# Tuning a nanobody against ribosomal protein uS11

The target was bacterial uS11, a protein of the small ribosomal subunit, and the binder was a nanobody of 112 residues.

Target sequence: MARKKNTKRKVKKNVPLGIAHIHTTFNNTIVTITDLNGNAVTWSSAGALGFKGSRKSTPFAAQLAAEAVAKAAMEHGMVKVETFITGPGPGREAAIRSLQAAGLEITAIKDVTAVPHNGCRPPKPPRG

Starting nanobody: EVQLVESGGGLVQAGGSLRLSCVASGIISSLNFMAWYRQPPGNERDWVATIIGEEKDYADSVKGRFTVSRDNAKNTLYLQMNSLEPEDTATYYCWDETRHIWGQGTLVTVSS

Predicted structure:
């Protein structure tokens, strides 16, 4: 009966413009790419890639996380991203460079680490 | 437009449990990078828990007692709160990190 799904099917749209969210914590780097409406397209983190302890906050881990998400986003047709960065450290520059190296054009870079009170702190890392 | 609505708060005795829900409405493909915060009376909003993908992280004060989870089929984020203490009294908010939106909050009062 419902074999015709071209109007009700979840459509994978070509979204040439998106937002890359680079979020660093003491023990992790998280890269998420969304469309302009904030819907997540792809994400990765150093923890999800199997890095442990202090290695999760290294530029190398950040590079790999950003590379993975950039490649996945480009499979959805993404070409350009505006980049939001939360948190300091060498991982943030490595992530940005990896997005570019994978083929995404970065149209702007915004450091949102000092966002007004209700969102200015990153989640606390696990203690352990 | 995406909106977040928390529910499940109420009055509970110390040692009790509550499960909070945060339902997302609007255009939602997934609740990927979400968090719970709480604001005790007269204090600033404090981080409680974060979930991204399958990774979960907790504030030290709630670790072992609270569990964050997600049901993407229902566009709902959950916070299971066990072994509640009077210091857990607060308004609890869900937060969508990638969309930068807050819910309206749900009040939890823990009496001794």
């Amino acid at each position: 009966m419902a074999r015709k799904k071209n109007t009700k099917r979840k459509v994978k749209k070509n979204v040439p413009l998106g937002i890359a969210h680079i979020h660093t914590t003491f023990n992790n780097t998280i890269v998420t790419i969304t469309d302009l409406n904030g819907n997540a397209v792809t994400w990765s983190s150093a923890g999800a890639l199997g890095f442990k302890g202090s290695r999760k906050s290294t530029p190398f881990a950040a590079q790999l996380a950003a590379e993975a998400v950039a490649k996945a986003a480009m499979e959805h047709g993404m070409v350009k991203v505006e980049t939001f960065i939360t948190g300091p450290g060498p991982g943030r520059e490595a992530a940005i460079r990896s997005l570019q190296a994978a083929g995404l054009e970065i149209t702007a870079i915004k450091d949102v680490t000092a966002v007004p009170h209700n969102g200015c702190r990153p989640p606390k890392p696990p203690r352990g | 437009e995406v909106q977040l609505v928390e529910s499940g708060g109420g009055l509970v005795q110390a040692g009790g449990s509550l499960r909070l829900s945060c339902v997302a409405s609007g255009i939602i493909s997934s609740l990927n990078f979400m968090a719970w915060y709480r604001q005790p009376p007269g204090n600033e909003r404090d981080w409680v828990a974060t979930i991204i993908g399958e990774e979960k992280d907790y504030a030290d004060s709630v670790k072992g007692r609270f569990t964050v989870s997600r049901d993407n089929a229902k566009n709902t984020l959950y916070l299971q709160m066990n072994s509640l203490e009077p210091e857990d009294t607060a308004t609890y908010y869900c937060w969508d990190e990638t969309r930068h939106i807050w819910g309206q909050g749900t009040l939890v009062t823990v009496s001794s």

The site lay across the target's strands, where the polar His21, His23 and several threonines sat among the hydrophobic Ile30, Trp43 and Phe84, bordered by loops and helices.

All structures and outcomes below were computed, so they are predictions that no measurement has verified. Each variant was built on the best design so far, called the reference, and compared with it. Residues are numbered sequentially along each chain, without an antibody numbering scheme.

## The binding loops: CDR1, CDR2 and CDR3

Swapping Ser29 to Ile in CDR1, and Thr50 to Lys and Ile52 to Leu in CDR2, gave a weaker predicted binder. Neither this variant nor the starting nanobody could be placed reliably on the target, so no contacts explained the loss.

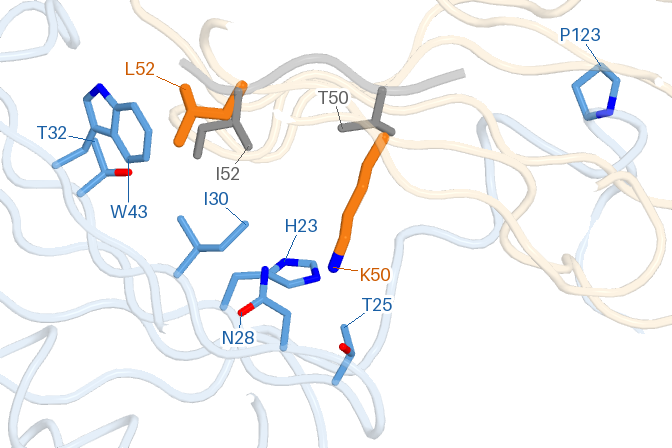
Ile52 to Leu and Thr50 to Lys near target His23, Ile30 and Trp43, with old side chains gray, new ones orange and target residues blue. Dashes in these pictures mark polar contacts in a single prediction; the discussion ignores those that don't recur across predictions.

Once Asn32 to Thr in CDR1 was combined with Glu55 to Arg and Asp57 to Lys in CDR2, the nanobody was predicted to bind more loosely. Two negative charges had become positive, but with the binding geometry still uncertain, the cause remained open.

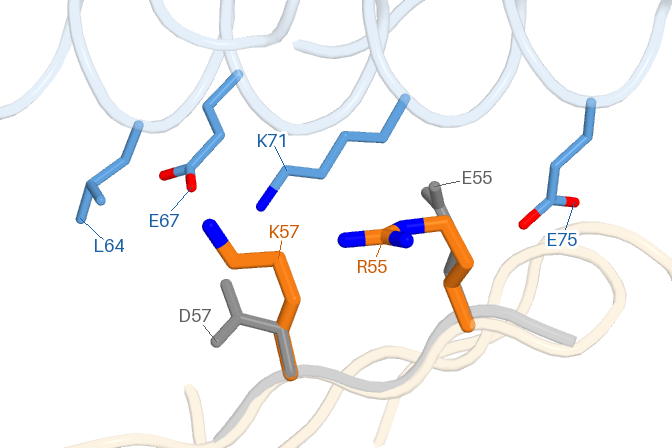
Glu55 to Arg and Asp57 to Lys near target Glu67, Lys71 and Glu75, with the old binder laid onto the new pose.

With Asp57 to Met engineered in alone, the target was expected to find the nanobody a looser partner. No dependable placement emerged, although the result suggested that this CDR2 position preferred a short acid to a flexible hydrophobic chain.

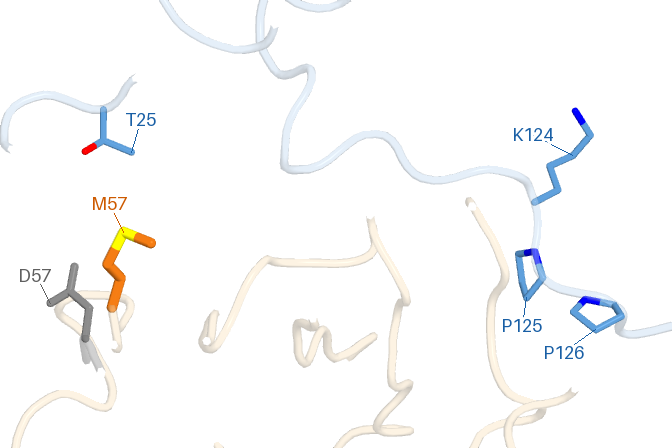
Asp57 to Met near target Thr25, Lys124, Pro125 and Pro126.

For Arg99 to Gly in CDR3, the computed result was weaker binding. Glycine removed a positive charge and allowed more backbone freedom, but there was no trustworthy interface to show whether either mattered. The starting design remained the reference.

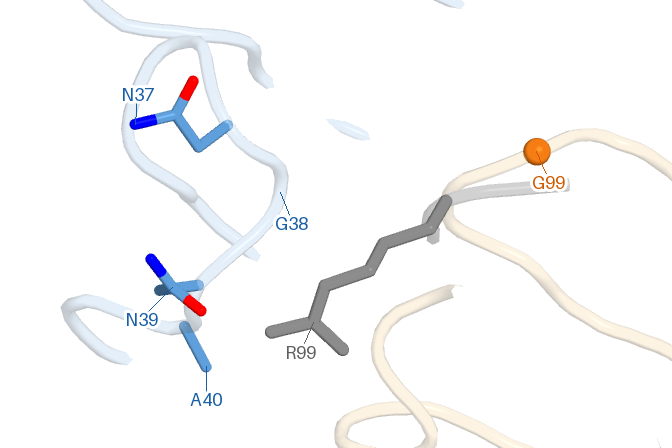
Arg99 to Gly near target Asn37, Gly38, Asn39 and Ala40.

The variant with Leu31 to Lys in CDR1, plus Thr98 to His and His100 to Phe in CDR3, was predicted to bind far more strongly. It became the reference and was the first design with a well-defined position on the target.

The binder's Lys31 lay against target Ala40 and Trp43 and hydrogen-bonded to the backbone of target Val41. Its His98 rested on target His21, Thr32 and Thr34, while its Phe100 met target His21, Phe84, Val112 and Val115. A polar ring plausibly suited the threonines, and a nonpolar ring the greasier patch beside them, but the credit belonged to the mutations as a group.

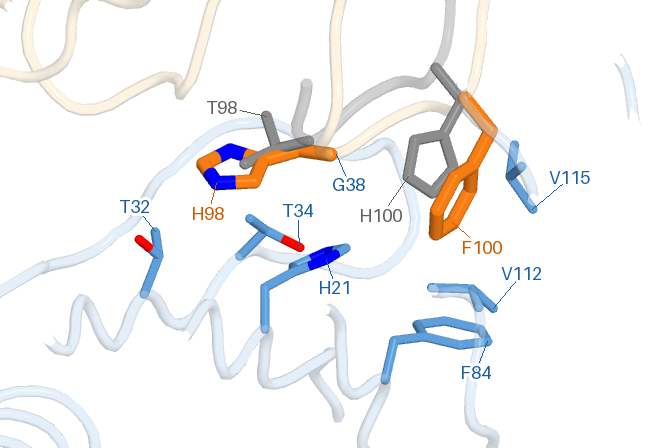
Thr98 to His and His100 to Phe near target His21, Thr32, Thr34 and Phe84.

## Around the target's strands

Swapping Phe33 to Leu in CDR1 produced a stronger predicted binder, which became the reference. Both side chains touched target His23 and Ile30, but with leucine the nanobody shifted. Its Trp47 reached target Thr25, and its Thr50 settled against target His23 with a hydrogen bond.

In exchange, binder Lys31 and Asn32 lost their hydrogen bonds to the target backbone, and binder Trp95 left target Pro116. The smaller side chain may have let the neighbouring residues sit better against the strands.

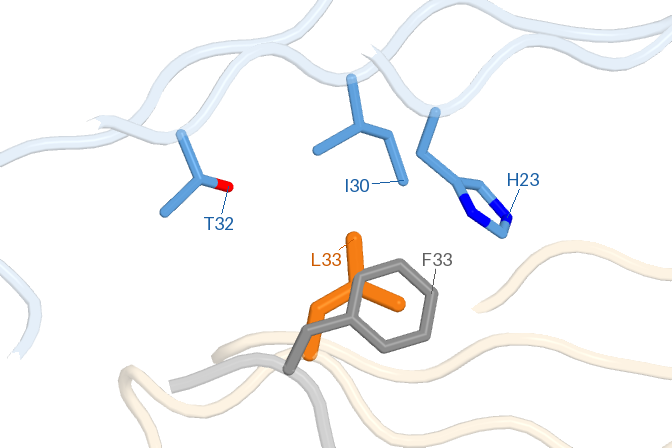
Phe33 to Leu near target His23, Ile30 and Thr32.

Once Ile52 to Phe, Glu97 to Lys and Phe100 to Tyr were introduced, modelled binding became far looser, and the nanobody no longer had a clear placement. In the reference, Ile52 had lain on target Ile30 and Trp43, Glu97 in CDR3 had hydrogen-bonded to target His23, and Phe100 had touched target His21, Phe84, Pro125 and Pro126. Added bulk or the reversed charge could have disrupted this arrangement.

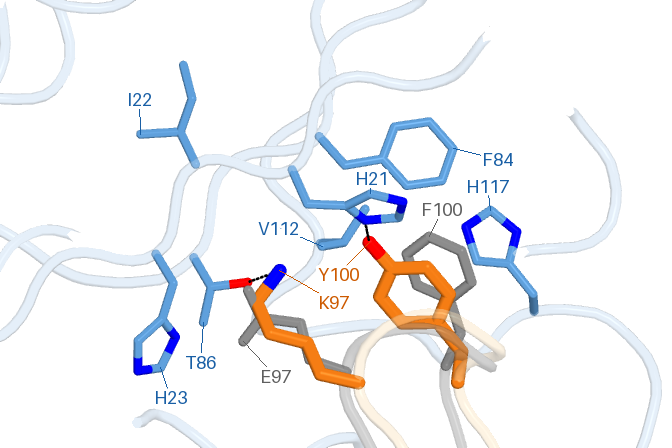
Phe100 to Tyr and Glu97 to Lys near target His21, His23 and Phe84.

With Leu33 to Phe, Ile52 to Pro and Phe100 to Trp built in, the nanobody was predicted to be a much looser partner, again without a reliable position. This undid the helpful leucine, constrained the CDR2 backbone and enlarged the ring facing target His21 and Phe84. Any of these might have contributed.

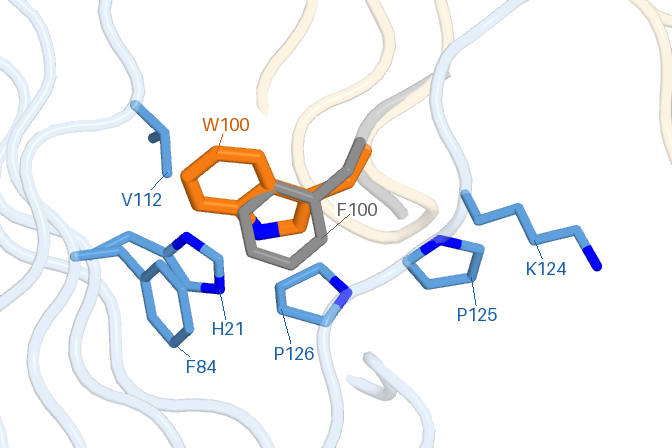
Phe100 to Trp near target His21, Phe84 and Val112, with the variant laid onto the earlier design's pose.

## Side chains along the binding loops

For Glu54 to Gly in CDR2, computed binding was essentially unaltered, and the reference was kept. Neither residue held a lasting contact with the target. Nearby, binder Asp57 traded its hydrogen bond to target Thr25 for packing and a hydrogen bond with target Asn28, plus a salt bridge to target Lys56. An attractive-looking new charge pair thus brought no clear benefit.

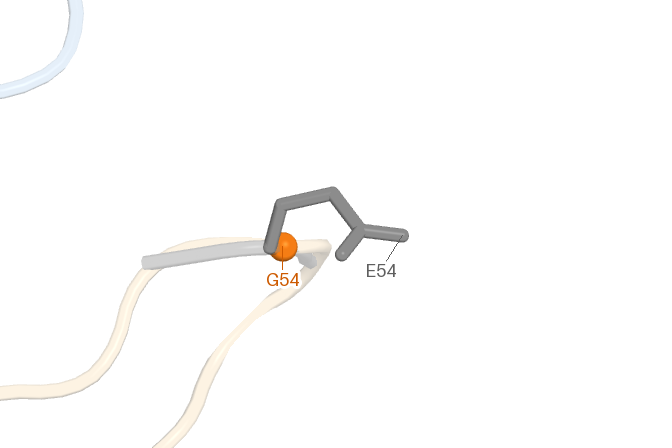
Glu54 to Gly, with no target residue close enough to be drawn.

The His98 to Thr variant was predicted to bind less strongly. Histidine had spanned target His21, Thr32 and Thr34, whereas threonine reached only Thr34, and binder Phe100 also lost touch with target Pro125. This reversal isolated one of the earlier CDR3 mutations and suggested that the ring helped by covering more of the strands.

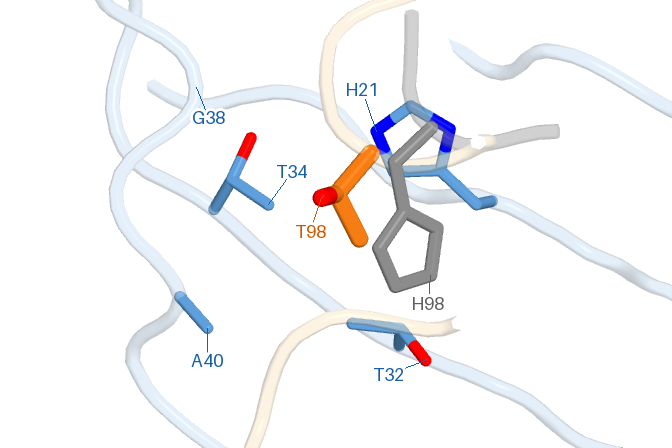
His98 to Thr near target His21, Thr32 and Thr34.

Swapping Asp57 to Ser, Arg99 to His and Ile101 to Val left a weaker predicted binder. Serine gave up the hydrogen bond to target Thr25 and only grazed target Asn28. In CDR3, position 99 merely brushed the target before and after, and position 101 made no persistent contact. Binder Glu97 gained a backbone hydrogen bond to target His21, while binder Phe100 left target Pro125. Losing the aspartate was a plausible, though unisolated, cause.

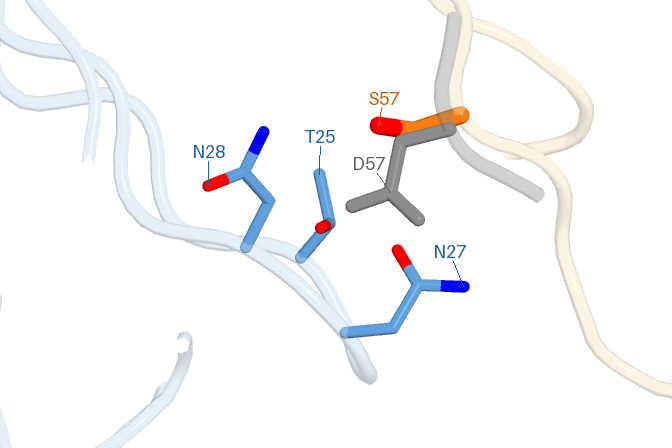
Asp57 to Ser near target Thr25, Asn27 and Asn28.

Once Ile28 to Leu in CDR1 was combined with Glu54 to Gly and Lys56 to Ile in CDR2, the nanobody was predicted to bind more tightly, and all three were carried into the new reference. None of these positions touched the target consistently, before or after.

Binder Asp57 again moved from target Thr25 to target Asn28 and Lys56, and binder Phe100 lost target Pro125. Because Glu54 to Gly alone had produced the same Asp57 switch without benefit, the contacts did not explain the gain. Removing the binder's own Lys56 might have eased repulsion from this positively charged target.

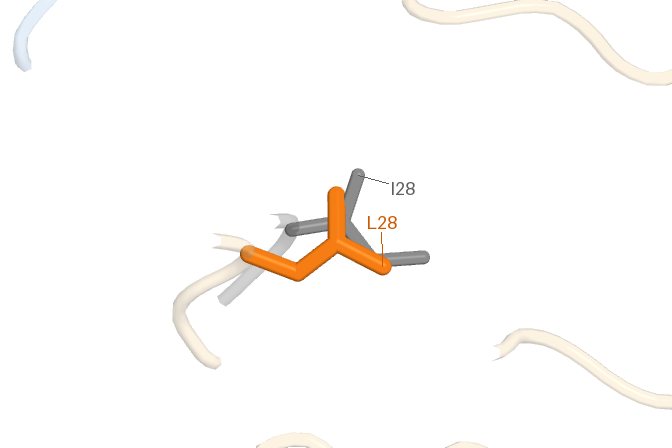
Ile28 to Leu, with no target residue near enough to appear.

## The target's aromatic residues and its Asn28 edge

With Lys31 to Leu, His98 to Asn and Phe100 to Asn engineered in, the target was expected to find the nanobody a far looser partner. The complex became too uncertain to interpret. In the reference, Lys31 had touched target Ala40, while the CDR3 rings had covered target His21, Thr32, Thr34 and Phe84. Small amides probably could not replace those broad surfaces.

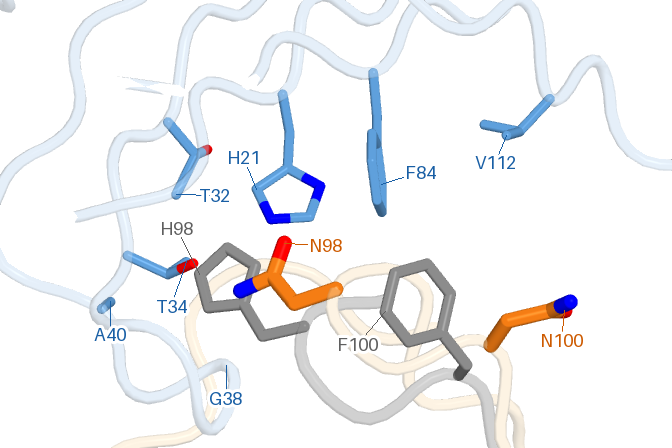
His98 to Asn and Phe100 to Asn near target His21, Thr34 and Phe84.

For Lys31 to Trp, Glu55 to Asn and Phe100 to Tyr, the computed result was much weaker binding. Tryptophan kept target Ala40 and added Trp43, while tyrosine kept target Phe84 but exchanged His21 for Val112. Binder Glu55 had hydrogen-bonded to target Asn28 and Ser45 and leaned on target Gly47, whereas the shorter, neutral asparagine only skimmed target Asn28 and Ile30. Losing those polar links may have outweighed any added packing.

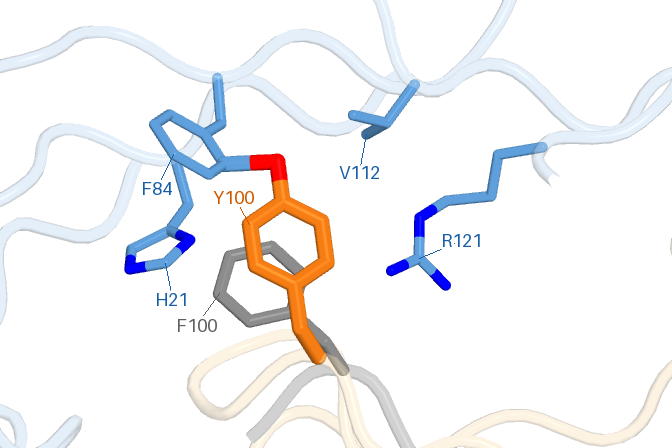
Phe100 to Tyr near target His21, Phe84 and Val112.

The variant with Glu55 to Asp, Asp57 to Glu and Phe100 to Asn was predicted to bind far less strongly. Binder Glu57 preserved the links to target Asn28 and Lys56. However, binder Asp55 scarcely reached target Ser45 and Ala48, and Asn100 held no stable contact. Keeping the charge at position 55 had not kept its hydrogen bonds, which suggested that length mattered, although the missing aromatic ring could also have explained the drop.

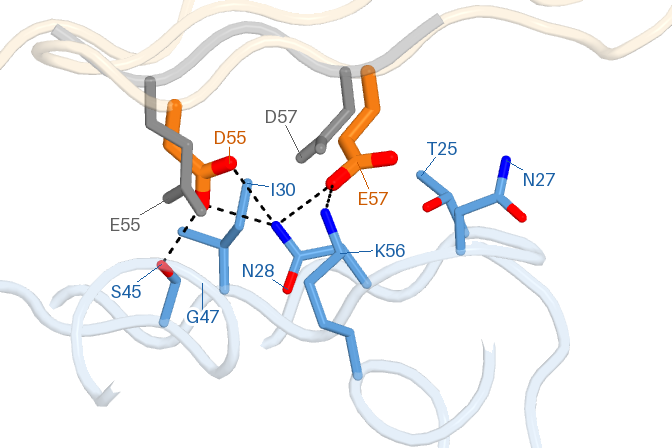
Asp57 to Glu and Glu55 to Asp near target Asn28, Ser45 and Lys56.

Swapping Ile52 to Thr, with no other mutation, gave a much weaker predicted binder. Threonine still touched target Ile30 and Trp43, but the nanobody moved, bringing its Trp47 against target Asn27. Both side chains branch close to the backbone, yet threonine is smaller and carries a hydroxyl, probably a poor match for this hydrophobic patch. The same contact partners did not guarantee the same quality of fit.

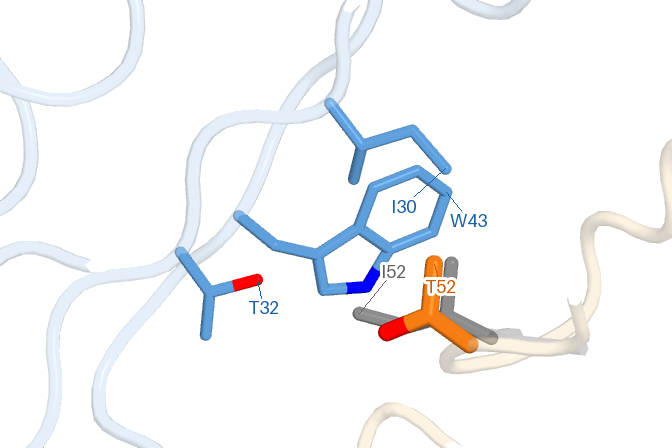
Ile52 to Thr near target Ile30, Thr32 and Trp43.

## Polar contacts of CDR2 and CDR3

Once Thr50 to Ser, Asp57 to Thr and Phe100 to Tyr were introduced, modelled binding became looser. Serine kept the hydrogen bond to target His23 but, lacking threonine's methyl group, no longer packed against it. Binder Thr57 touched target Asn27 and still hydrogen-bonded to target Asn28, though the salt bridge was gone. Tyrosine added a hydrogen bond to target His21 and contact with target Val112, apparently too little to compensate.

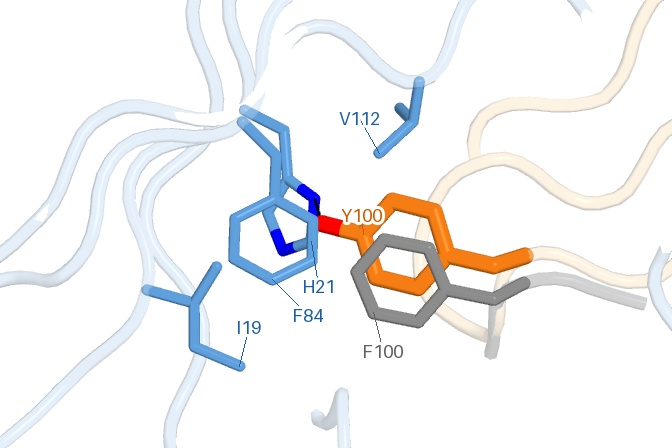
Phe100 to Tyr near target Ile19, His21, Phe84 and Val112.

With Asp57 to Ser, Tyr58 to Asn and Glu97 to Lys built in, the nanobody was predicted to be a far looser partner and could not be positioned with confidence. The reference had used Asp57 to hold target Asn28 and Lys56, Tyr58 for a backbone hydrogen bond to target Asn27, and Glu97 to engage target His23. Both variants carrying Lys97 had lost their placement, hinting at an unwelcome charge, but neither tested it alone.

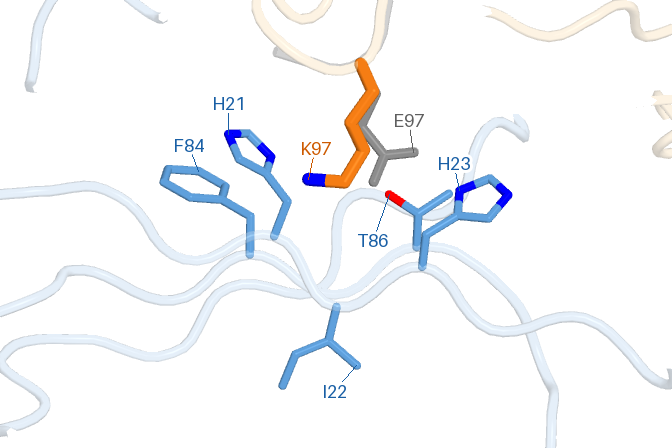
Glu97 to Lys near target His21, His23 and Thr86, with the variant laid onto the earlier design's pose.

For Glu55 to Arg, Glu97 to Asp and Phe100 to Leu, computed binding was far weaker, with no dependable geometry. The mutations reversed the charge that had faced target Asn28 and Ser45, shortened the acid that had reached target His23, and removed the ring beside target His21 and Phe84. Their separate costs remained unknown, and the reference stood.

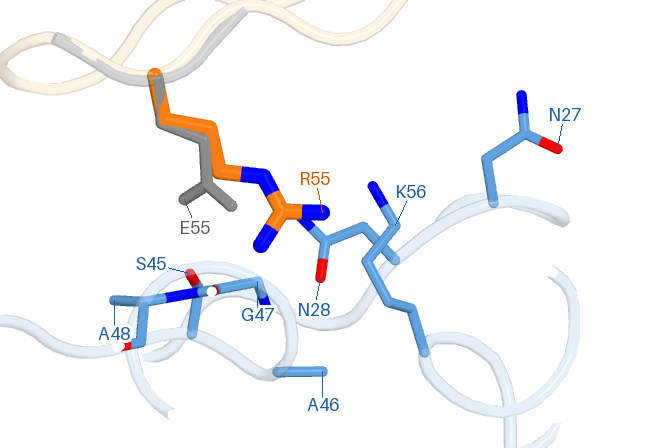
Glu55 to Arg near target Asn28, Ser45 and Lys56, with the variant laid onto the earlier design's pose.

## The whole interface

The best design carried Ile28 to Leu, Leu31 to Lys, Phe33 to Leu, Glu54 to Gly, Lys56 to Ile, Thr98 to His and His100 to Phe. It was predicted to bind far better than the start, with moderate confidence in its modelled interface.

Final nanobody: EVQLVESGGGLVQAGGSLRLSCVASGILSSKNLMAWYRQPPGNERDWVATIIGGEIDYADSVKGRFTVSRDNAKNTLYLQMNSLEPEDTATYYCWDEHRFIWGQGTLVTVSS

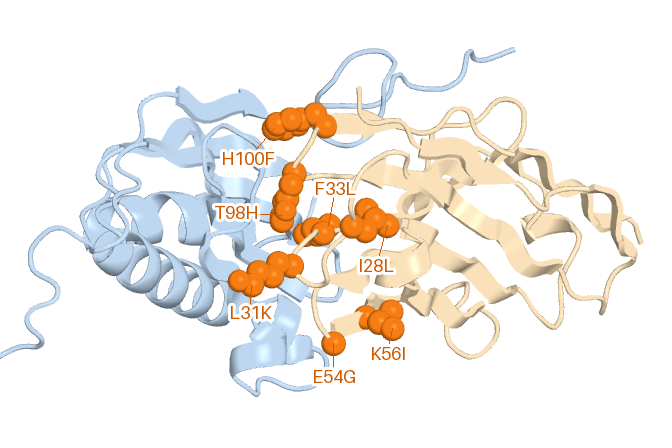
The final complex, with the target pale blue, the binder pale orange and side chains that differ from the start as orange spheres.

The predictions favored well-sized side chains over the target's strands. The clearest evidence came from single mutations in the binder: Leu33 did better than phenylalanine against target His23 and Ile30, hydrophobic Ile52 far better than threonine against target Ile30 and Trp43, and His98 better than threonine across target His21, Thr32 and Thr34. Binder Phe100 beside target His21 and Phe84, and binder Lys31 beside target Ala40, were supported only by combined mutations.

Around this core, the predictions favored polar groups with the reach to meet their partners, again mostly on evidence from combinations: Thr50 and Glu97 at target His23, Glu55 at target Asn28 and Ser45, and Asp57 at target Asn28 and Lys56. The binder's framework added untested contacts, with Trp47 on target Thr25, Tyr37 and Trp102 on target Ala114, and Arg45 on target Pro116.

The predictions argued against a bulky ring at binder position 33, a small polar residue at 52, smaller side chains at 98 or 100, and positive charges at 55, 57 or 97. Overall, they favored a closely fitted hydrophobic and aromatic centre bordered by acidic hydrogen-bonding partners.